# Reading a glutamate-rich face: an antibody Fv against a heavy-metal-associated domain

One glutamate stands out on this site: it sits on a helix, and several heavy-chain residues gather around it. The target is a heavy-metal-associated domain-containing protein from Bacillota, and the binder is an antibody Fv, with chains VH and VL.

Target: MSIVSAYFKVENINGKHGTQELKRELDMLQGVTSVSVNDKAENITVDFDTTGVKKEQLKTKIEELGYSITQMRFENQIM

Starting Fv: VH: EVQLLESGGGLVQPGGSLRLSCAASGILLSSPARTYWVRQAPGKGLEWIGSILSTSSGSTYYADSAKGRFTISRDNSKNTLYLQMNSLRAEDTAVYYCARHSNLSGVVSNLWGQGTLVTVSS VL: DIQMTQSPSSLSASVGDRVTITCQASESINSYSLAWYQQKPGKAPKLLIYRASTLQSGVPSRFSGSGSGTDFTLTISSLQPEDFATYYCQQGLGGGGLPYTFGGGTKVEIK

Residues are numbered sequentially along each chain, not by an antibody scheme. The structures here are computed, not measured, and so is every effect on binding, judged from how a structure prediction model rates the interface.

## The site and the starting Fv

That glutamate is Glu64. In the starting model, VH Pro32, Leu53, Ser54 and Thr55 all contact it, and Thr55 also hydrogen-bonds to target Lys61. Deeper in, VH Arg34 forms a salt bridge with target Glu21 and hydrogen-bonds to the backbone of Leu65. VL covers the other side, with Asn30 and Tyr32 on target residues Glu11, Asn12 and Asn14. Each trial below changes a few residues of the best design so far, the parent.

## Arg34, the third CDRs and the loop around Asn14

Trial 1 combines VH p.Arg34Tyr/p.Thr55His with VL p.Gly96Tyr. Arg34 and Thr55 hold the contacts just described, while Gly96, in CDR-L3, lies close to target Asn14, His17, Gly18, Glu21 and Tyr67 without a firm contact. Checked in silico, the trio looks like a large binder downgrade, and the parent stays. The model doesn't place the new side chains reliably, so there are no new contacts to read. Tyrosine carries no positive charge to set against Glu21, which may be part of the cost.

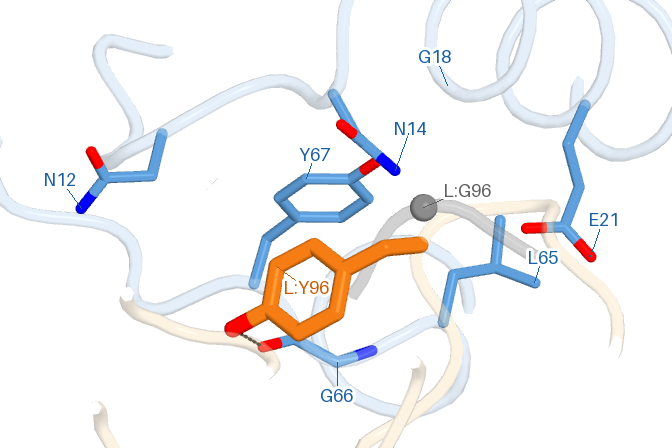
Close-up of VL p.Gly96Tyr, with the old side chain gray, the new one orange and target residues including Asn14, Gly18 and Tyr67 blue. Dashes in these pictures mark polar contacts in a single prediction; some don't hold up in repeat predictions, and the text doesn't count them.

Trial 2 makes VH p.His101Phe/p.Asn110Glu and VL p.Leu98Tyr. Neither VH residue, both in CDR-H3, has a steady target contact, and VL Leu98 only comes near target His17. The combined substitution is predicted to be roughly neutral for affinity, so the parent is kept. Phe101 now approaches Gly66, Glu110 touches nothing steadily, and Tyr98 stays merely near His17. Changes where so little was touching plausibly matter little.

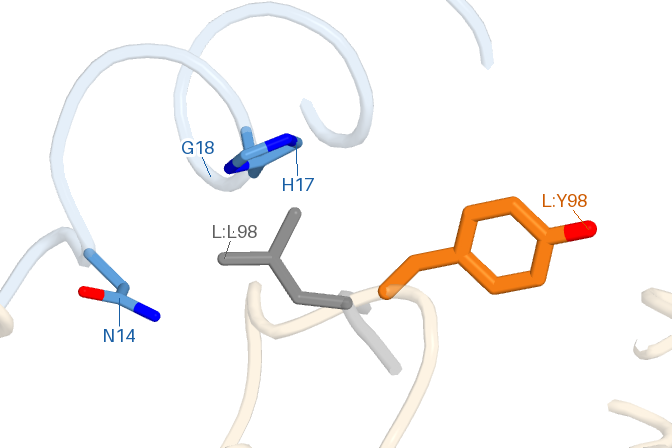
Close-up of VL p.Leu98Tyr near target Asn14, His17 and Gly18.

Trial 3 tests VH p.Ser59His/p.Leu104Ile and VL p.Gly96Ser. Ser59, in CDR-H2, hydrogen-bonds to target Glu25, Leu104 rests against Glu63, and Gly96 has only its loose proximity to the Asn14 side. Should these mutations be adopted, the target is predicted to be held more tightly, and the trio becomes the new parent. His59 trades Glu25 for packing against Arg24, Ile104 keeps Glu63, and Ser96 now contacts Asn14. Other contacts are lost, including Leu53 against Glu64, so the contacts don't say which mutation helps.

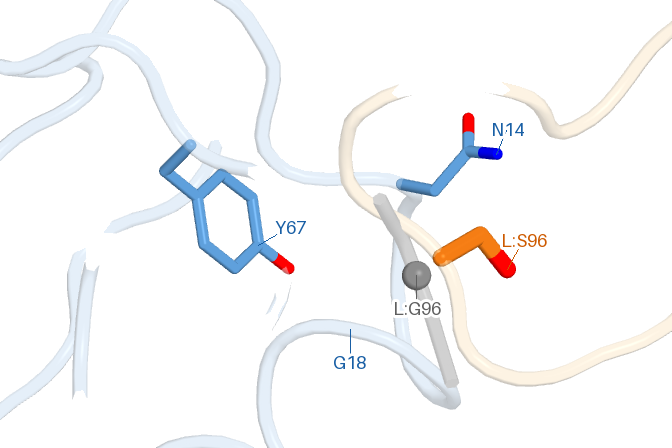
Close-up of VL p.Gly96Ser near target Asn14, Gly18 and Tyr67.

Trial 4 brings VH p.Pro32Arg and VL p.Tyr32Arg/p.Arg51Tyr. VH Pro32 sits against target Thr60 and Glu64, VL Tyr32 against Glu11 and Asn12, and VL Arg51 forms a salt bridge with Glu11. In silico this looks like a severe binder downgrade, and the parent stands. The new residues can't be placed with confidence. Tyr51 gives up a positive charge that faced Glu11, a likely but unproven contributor.

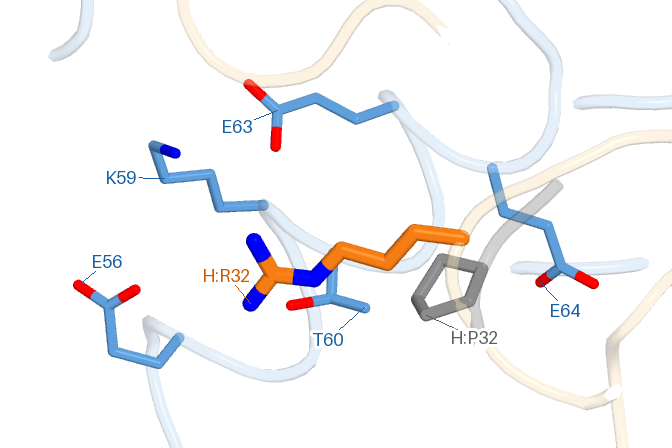
Close-up of VH p.Pro32Arg, laid onto the earlier design's pose, near target Thr60, Glu63 and Glu64.

## CDR-L3 over Tyr67 and His17

Trial 5 pairs VH p.Ala33Gly with VL p.Gly95Pro. Ala33 is merely close to target Glu64, and the backbone of Gly95 hydrogen-bonds to Tyr67. The double substitution is predicted to enhance affinity for the target, and both mutations are carried forward. Gly33 now hydrogen-bonds to Glu64 through its backbone, and Pro95 rests against Gly66 and Tyr67. Proline offers a nonpolar surface that glycine lacks, which probably suits Tyr67, though the two changes aren't separated.

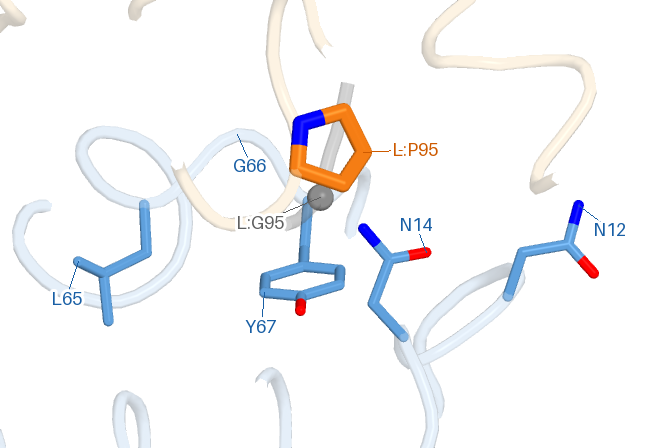
Close-up of VL p.Gly95Pro near target Leu65, Gly66 and Tyr67.

Trial 6 makes VH p.His59Ser and VL p.Ser96Gly/p.Leu98Pro, so two positions return to their starting residues. In the parent, His59 packs against target Arg24, Ser96 touches Asn14 and pairs backbone to backbone with Leu65, and Leu98 is only near His17. With these mutations, the target is expected to be held more tightly, and this version becomes the parent. Ser59 recovers its hydrogen bond to Glu25, Gly96 pairs through its backbone with Gly18, and Pro98 makes a backbone hydrogen bond to His17 while resting on Glu21. The firmer contacts at Pro98 may help, but no single mutation can claim the gain.

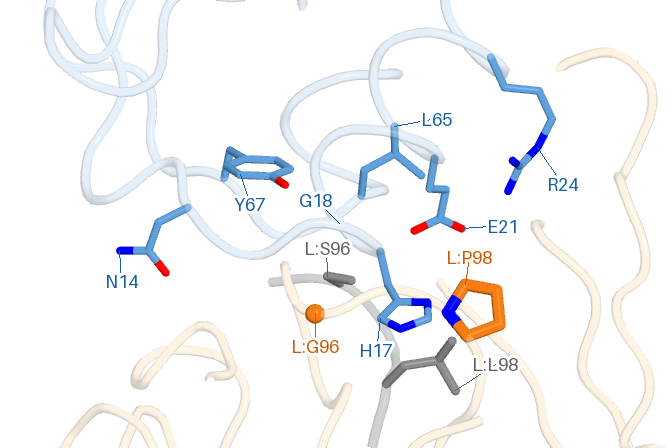
Close-up of VL p.Ser96Gly/p.Leu98Pro near target His17, Gly18 and Glu21.

## CDR-H2 against Glu64 and Glu25

Trial 7 combines VH p.Leu28Thr/p.Ser54Gly/p.Gly58Asp. Leu28 and Gly58 have no steady contact, and Ser54 reaches target Glu64 through its backbone. Checked in silico, the set looks like a binder upgrade, and all three mutations join the parent. Gly54 keeps the backbone hydrogen bond, Asp58 comes near Met28, and Thr28 still touches nothing steadily. The contacts hardly change, so they don't explain the predicted gain.

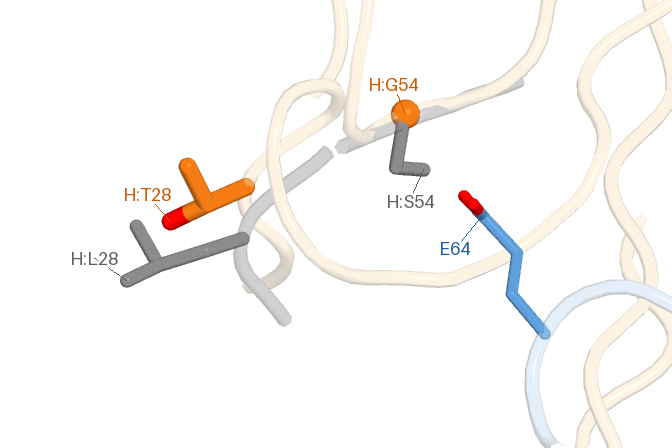
Close-up of VH p.Ser54Gly/p.Leu28Thr, with target Glu64 drawn.

Trial 8 makes VH p.Arg34Asn/p.Leu53Ile and VL p.Tyr100Lys. Arg34 has its salt bridge to target Glu21 and its hold on Leu65, Leu53 packs against Glu25, Glu64 and Leu65, and Tyr100 hydrogen-bonds to Glu21. The triple substitution is predicted to reduce affinity sharply, and the parent is kept. Asn34 finds no steady contact, Ile53 retains only Leu65, and Lys100 is merely near Glu21. The backbone hydrogen bonds from Gly33 and Gly54 to Glu64 also vanish. Asparagine is shorter and uncharged, so it probably can't replace arginine opposite Glu21.

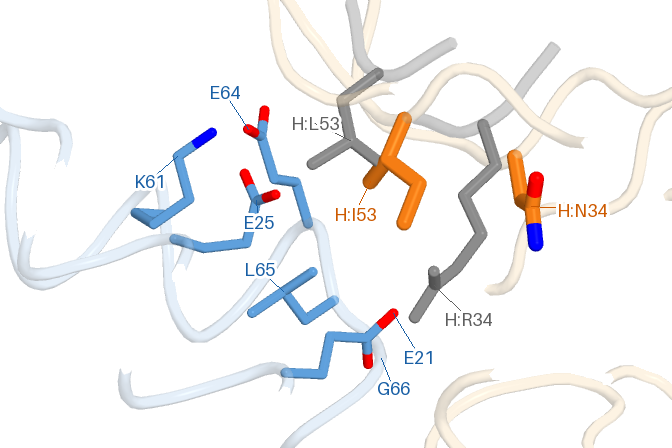
Close-up of VH p.Leu53Ile/p.Arg34Asn near target Glu21, Glu64 and Leu65.

Trial 9 tests VH p.Asp58Gly with VL p.Asn30Ser/p.Pro98Phe. Asp58 only approaches target Met28, Asn30 hydrogen-bonds to Asn12 and to the backbone of Asn14, and Pro98 has its contacts with His17 and Glu21. Should this set be adopted, the target is predicted to be held more weakly, so the parent remains. Ser30 still engages both asparagines, but Phe98 is left only near His17. The VL Arg51 salt bridge with Glu11 is lost as well. Phenylalanine's bulk may fit poorly where proline sat.

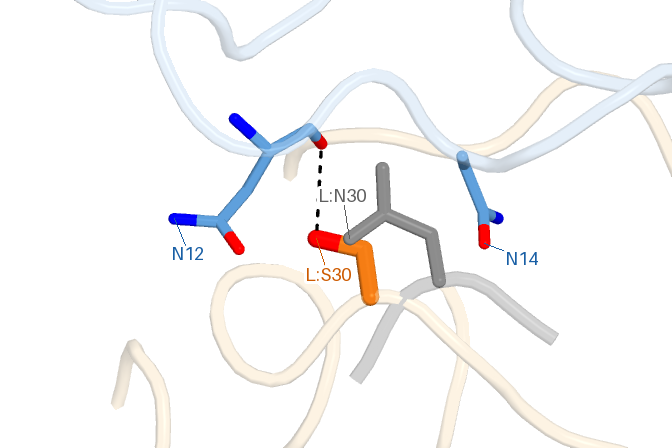
Close-up of VL p.Asn30Ser near target Asn12 and Asn14.

Trial 10 makes VH p.Ser59Gly/p.Thr60Ser and VL p.Gly97Phe. Ser59 hydrogen-bonds to target Glu25, Thr60 has no steady contact, and Gly97 is near Gly18 and Glu21. In silico, this looks like a binder downgrade, and the parent is unchanged. Phe97 gains packing on His17 and Glu21, but Gly59 merely sits near Glu25, and Arg34 loses its contacts with Leu65. Glycine has no side chain to offer Glu25, a plausible part of the loss.

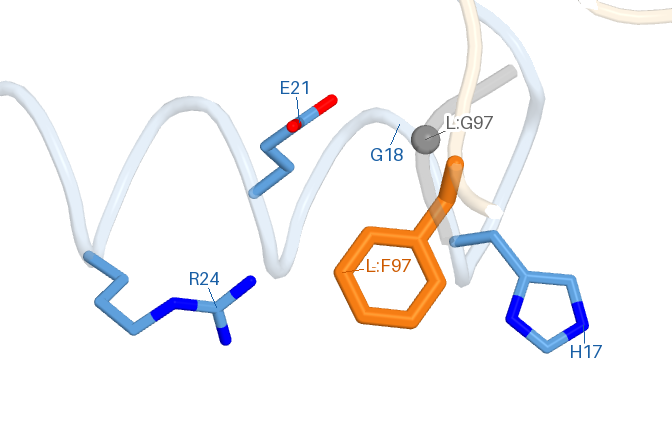
Close-up of VL p.Gly97Phe near target His17, Gly18 and Glu21.

Trial 11 makes VH p.Ser31His/p.Gly54Arg/p.Ser59Tyr. Ser31 is only near target Glu64, Gly54 hydrogen-bonds to it through its backbone, and Ser59 holds Glu25. The substitution is predicted to reduce affinity greatly, and the parent stays. The whole pose shifts. Tyr59 gains contacts with both Arg24 and Glu25, yet Arg54 and His31 have no steady contact, and the backbone hydrogen bonds of residues 33 and 54 to Glu64 disappear. Arginine's size at position 54 may crowd this close approach, despite its favorable charge.

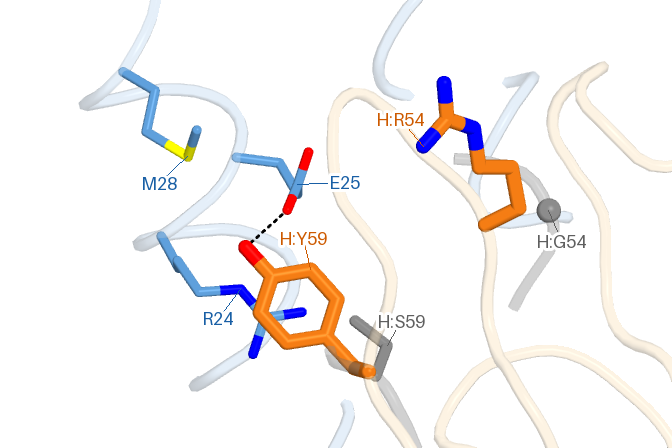
Close-up of VH p.Ser59Tyr/p.Gly54Arg, with the old binder laid onto the new pose, near target Arg24, Glu25 and Met28.

Trial 12 tests VH p.Gly54Ala/p.Asp58Tyr/p.Thr60Asp. Gly54 has its backbone hydrogen bond to target Glu64, Asp58 is near Met28, and Thr60 has no steady contact. With these mutations, the target is expected to be held more weakly, and the parent is retained. Ala54 keeps the backbone hydrogen bond and Tyr58 packs against Met28, while Asp60 still finds no partner. Meanwhile Ser59 loses Glu25 and Arg34 loses Leu65. Those polar losses may outweigh the added packing.

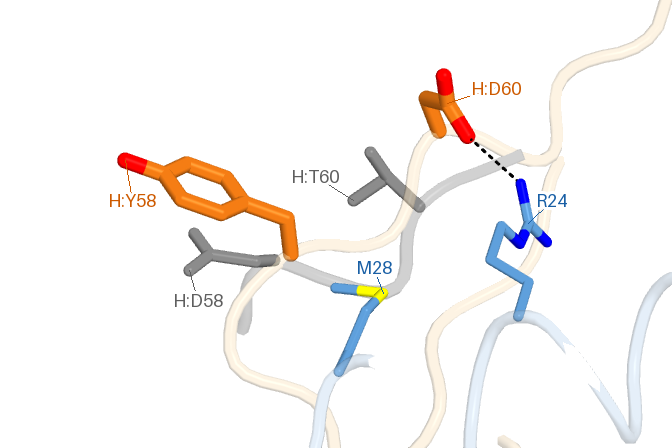
Close-up of VH p.Asp58Tyr/p.Thr60Asp near target Arg24 and Met28.

## Arg34 and CDR-L1

Trial 13 combines VH p.Arg34Met with VL p.Ser31His/p.Tyr32Gln. Arg34 bridges to target Glu21 and contacts Leu65, VL Ser31 is near Asn12, and VL Tyr32 packs against Glu11 and Asn12. Checked in silico, this looks like a major binder downgrade, so the parent holds. Met34 has no steady contact, and His31 and Gln32 are merely close to their neighbors. Methionine has no charge for Glu21, a likely reason, though the lost tyrosine could matter too.

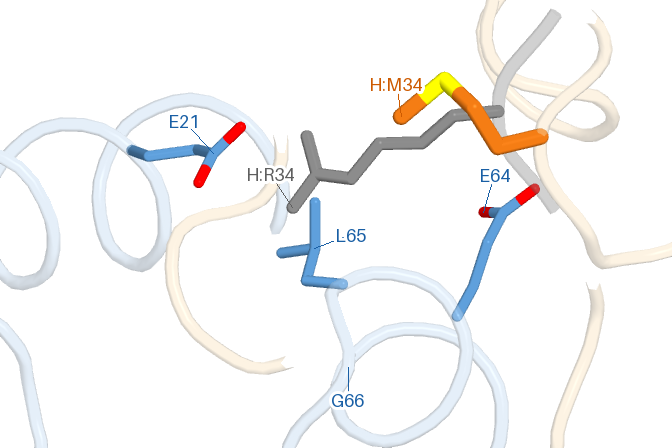
Close-up of VH p.Arg34Met near target Glu21, Glu64 and Leu65.

Trial 14 makes VH p.Arg34His/p.Gly54Lys and VL p.Tyr32Trp. The old residues have the same roles: Arg34 on target Glu21 and Leu65, Gly54 on Glu64, and Tyr32 on Glu11 and Asn12. The substitution is predicted to reduce affinity by a wide margin, and the parent is kept. The model gives no dependable placement for the new residues. Histidine is shorter than arginine and often uncharged, so it is probably a weaker partner for Glu21.

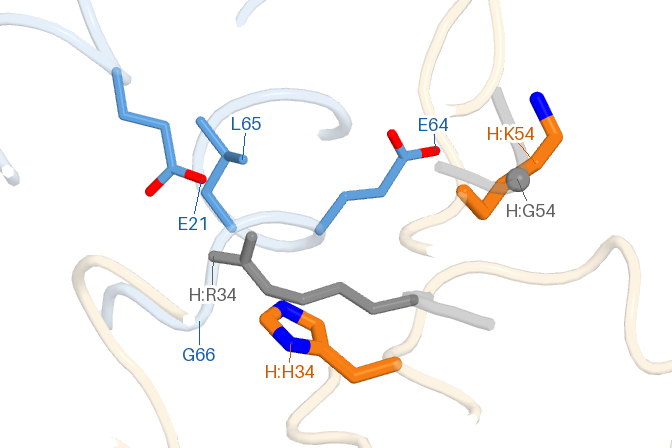
Close-up of VH p.Arg34His/p.Gly54Lys near target Glu21, Glu64 and Leu65.

## The outer loops: CDR-H3 and Gly97

Trial 15 makes VH p.Asn103Ile/p.Ser105Phe. Asn103 only approaches target Glu63, and Ser105 has no steady contact. Should the pair be adopted, the target is predicted to be held about equally tightly, and the parent stays. Neither new side chain finds a steady contact, and Ile104 between them loses its packing on Glu63. These positions seem to lie at the margin of the interface.

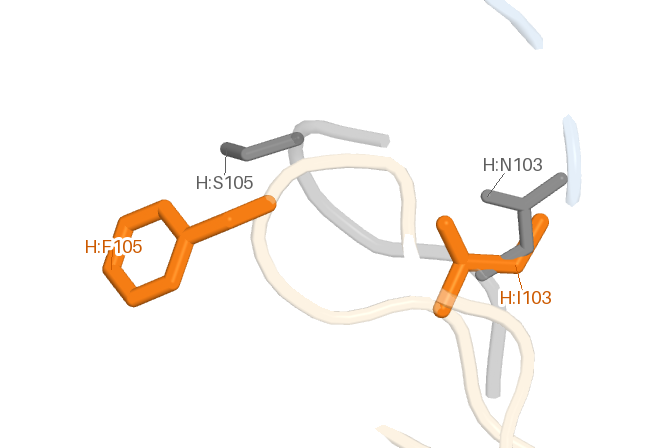
Close-up of VH p.Asn103Ile/p.Ser105Phe, with no target residue close enough to be drawn.

Trial 16 combines VH p.Thr55Asp with VL p.Ser31Gly/p.Gly97Asp. Thr55 hydrogen-bonds to target Lys61 and Glu64 and packs on the latter, VL Ser31 is near Asn12, and Gly97 is near Gly18 and Glu21. In silico, it looks like a steep binder downgrade, and the parent remains. Asp97 gains several contacts around His17 and Gln20, but it also sits close to Glu21. Asp55 keeps only backbone hydrogen bonds, to Lys61 and Glu64. Negative charges beside glutamates probably repel.

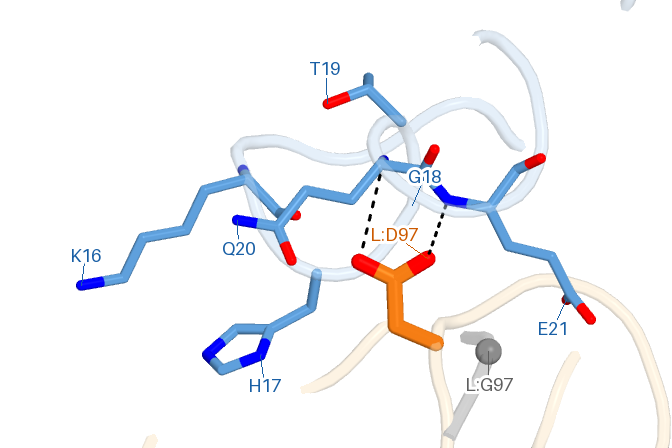
Close-up of VL p.Gly97Asp near target His17, Gln20 and Glu21.

Trial 17 makes VH p.Leu53Met/p.Ile104Val and VL p.Gly96Arg. Leu53 packs against target Glu25, Glu64 and Leu65, Ile104 against Glu63, and Gly96 pairs through its backbone with Gly18. The substitution is predicted to reduce affinity strongly, and the parent is not replaced. Met53 loses Glu25, Val104 is only near Glu63, and Arg96 swaps the Gly18 pairing for packing on Asn14 and His17. Arginine's bulk may be poorly suited to position 96, but the three effects can't be separated.

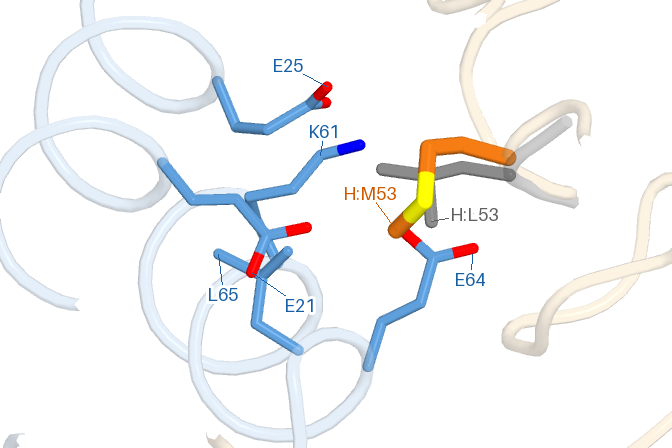
Close-up of VH p.Leu53Met near target Glu25, Glu64 and Leu65.

The overall best is therefore the design from trial 7, predicted to bind far better than the start. It differs by VH p.Leu28Thr/p.Ala33Gly/p.Ser54Gly/p.Gly58Asp/p.Leu104Ile and VL p.Gly95Pro/p.Leu98Pro.

Best design: VH: EVQLLESGGGLVQPGGSLRLSCAASGITLSSPGRTYWVRQAPGKGLEWIGSILGTSSDSTYYADSAKGRFTISRDNSKNTLYLQMNSLRAEDTAVYYCARHSNISGVVSNLWGQGTLVTVSS VL: DIQMTQSPSSLSASVGDRVTITCQASESINSYSLAWYQQKPGKAPKLLIYRASTLQSGVPSRFSGSGSGTDFTLTISSLQPEDFATYYCQQGLGPGGPPYTFGGGTKVEIK

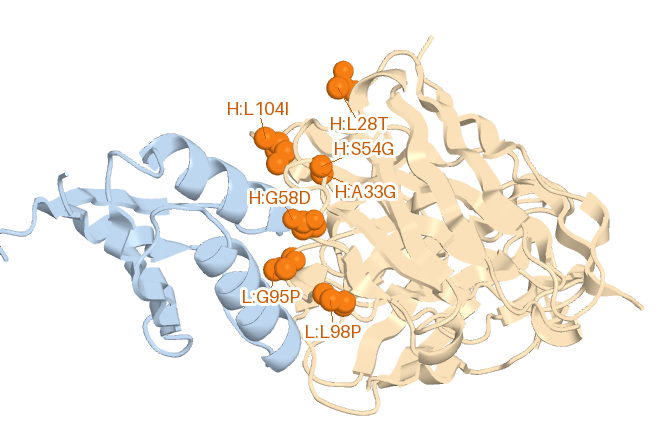
The whole complex, target pale blue and binder pale orange, with side chains that differ from the start shown as orange spheres.

## What this target wants from a binder

The predictions most consistently favor a long, positively charged side chain at VH 34, facing target Glu21 and reaching Leu65. Tyrosine, asparagine, methionine and histidine there all come with large predicted losses, though always alongside other mutations.

Around Glu64, they favor small residues at VH 33 and 54 that let the backbone come close, with threonine at 55 and leucine at 53. Arginine and lysine at 54 appear only in sets that fare far worse, so positive charge alone isn't enough. At VH 59, a small hydroxyl side chain for Glu25 looks like the safest choice. Glycine and tyrosine appear in losing sets, while histidine appears in one predicted gain and leaves in another.

On VL, the modelled interface uses Asn30 for Asn12 and Asn14, Tyr32 for Glu11 and Asn12, and Arg51 for Glu11. CDR-L3 seems to suit prolines at 95 and 98, with glycine at 97. Position 96 accepts glycine or serine, while tyrosine and arginine there accompany large predicted losses.

What to avoid, on these predictions, is giving up the arginine opposite Glu21, adding negative charge near the target's glutamates, and forcing bulk into the close-fitting glycine positions. Most mutations were tried in groups, so these are leads to test one at a time, not settled rules.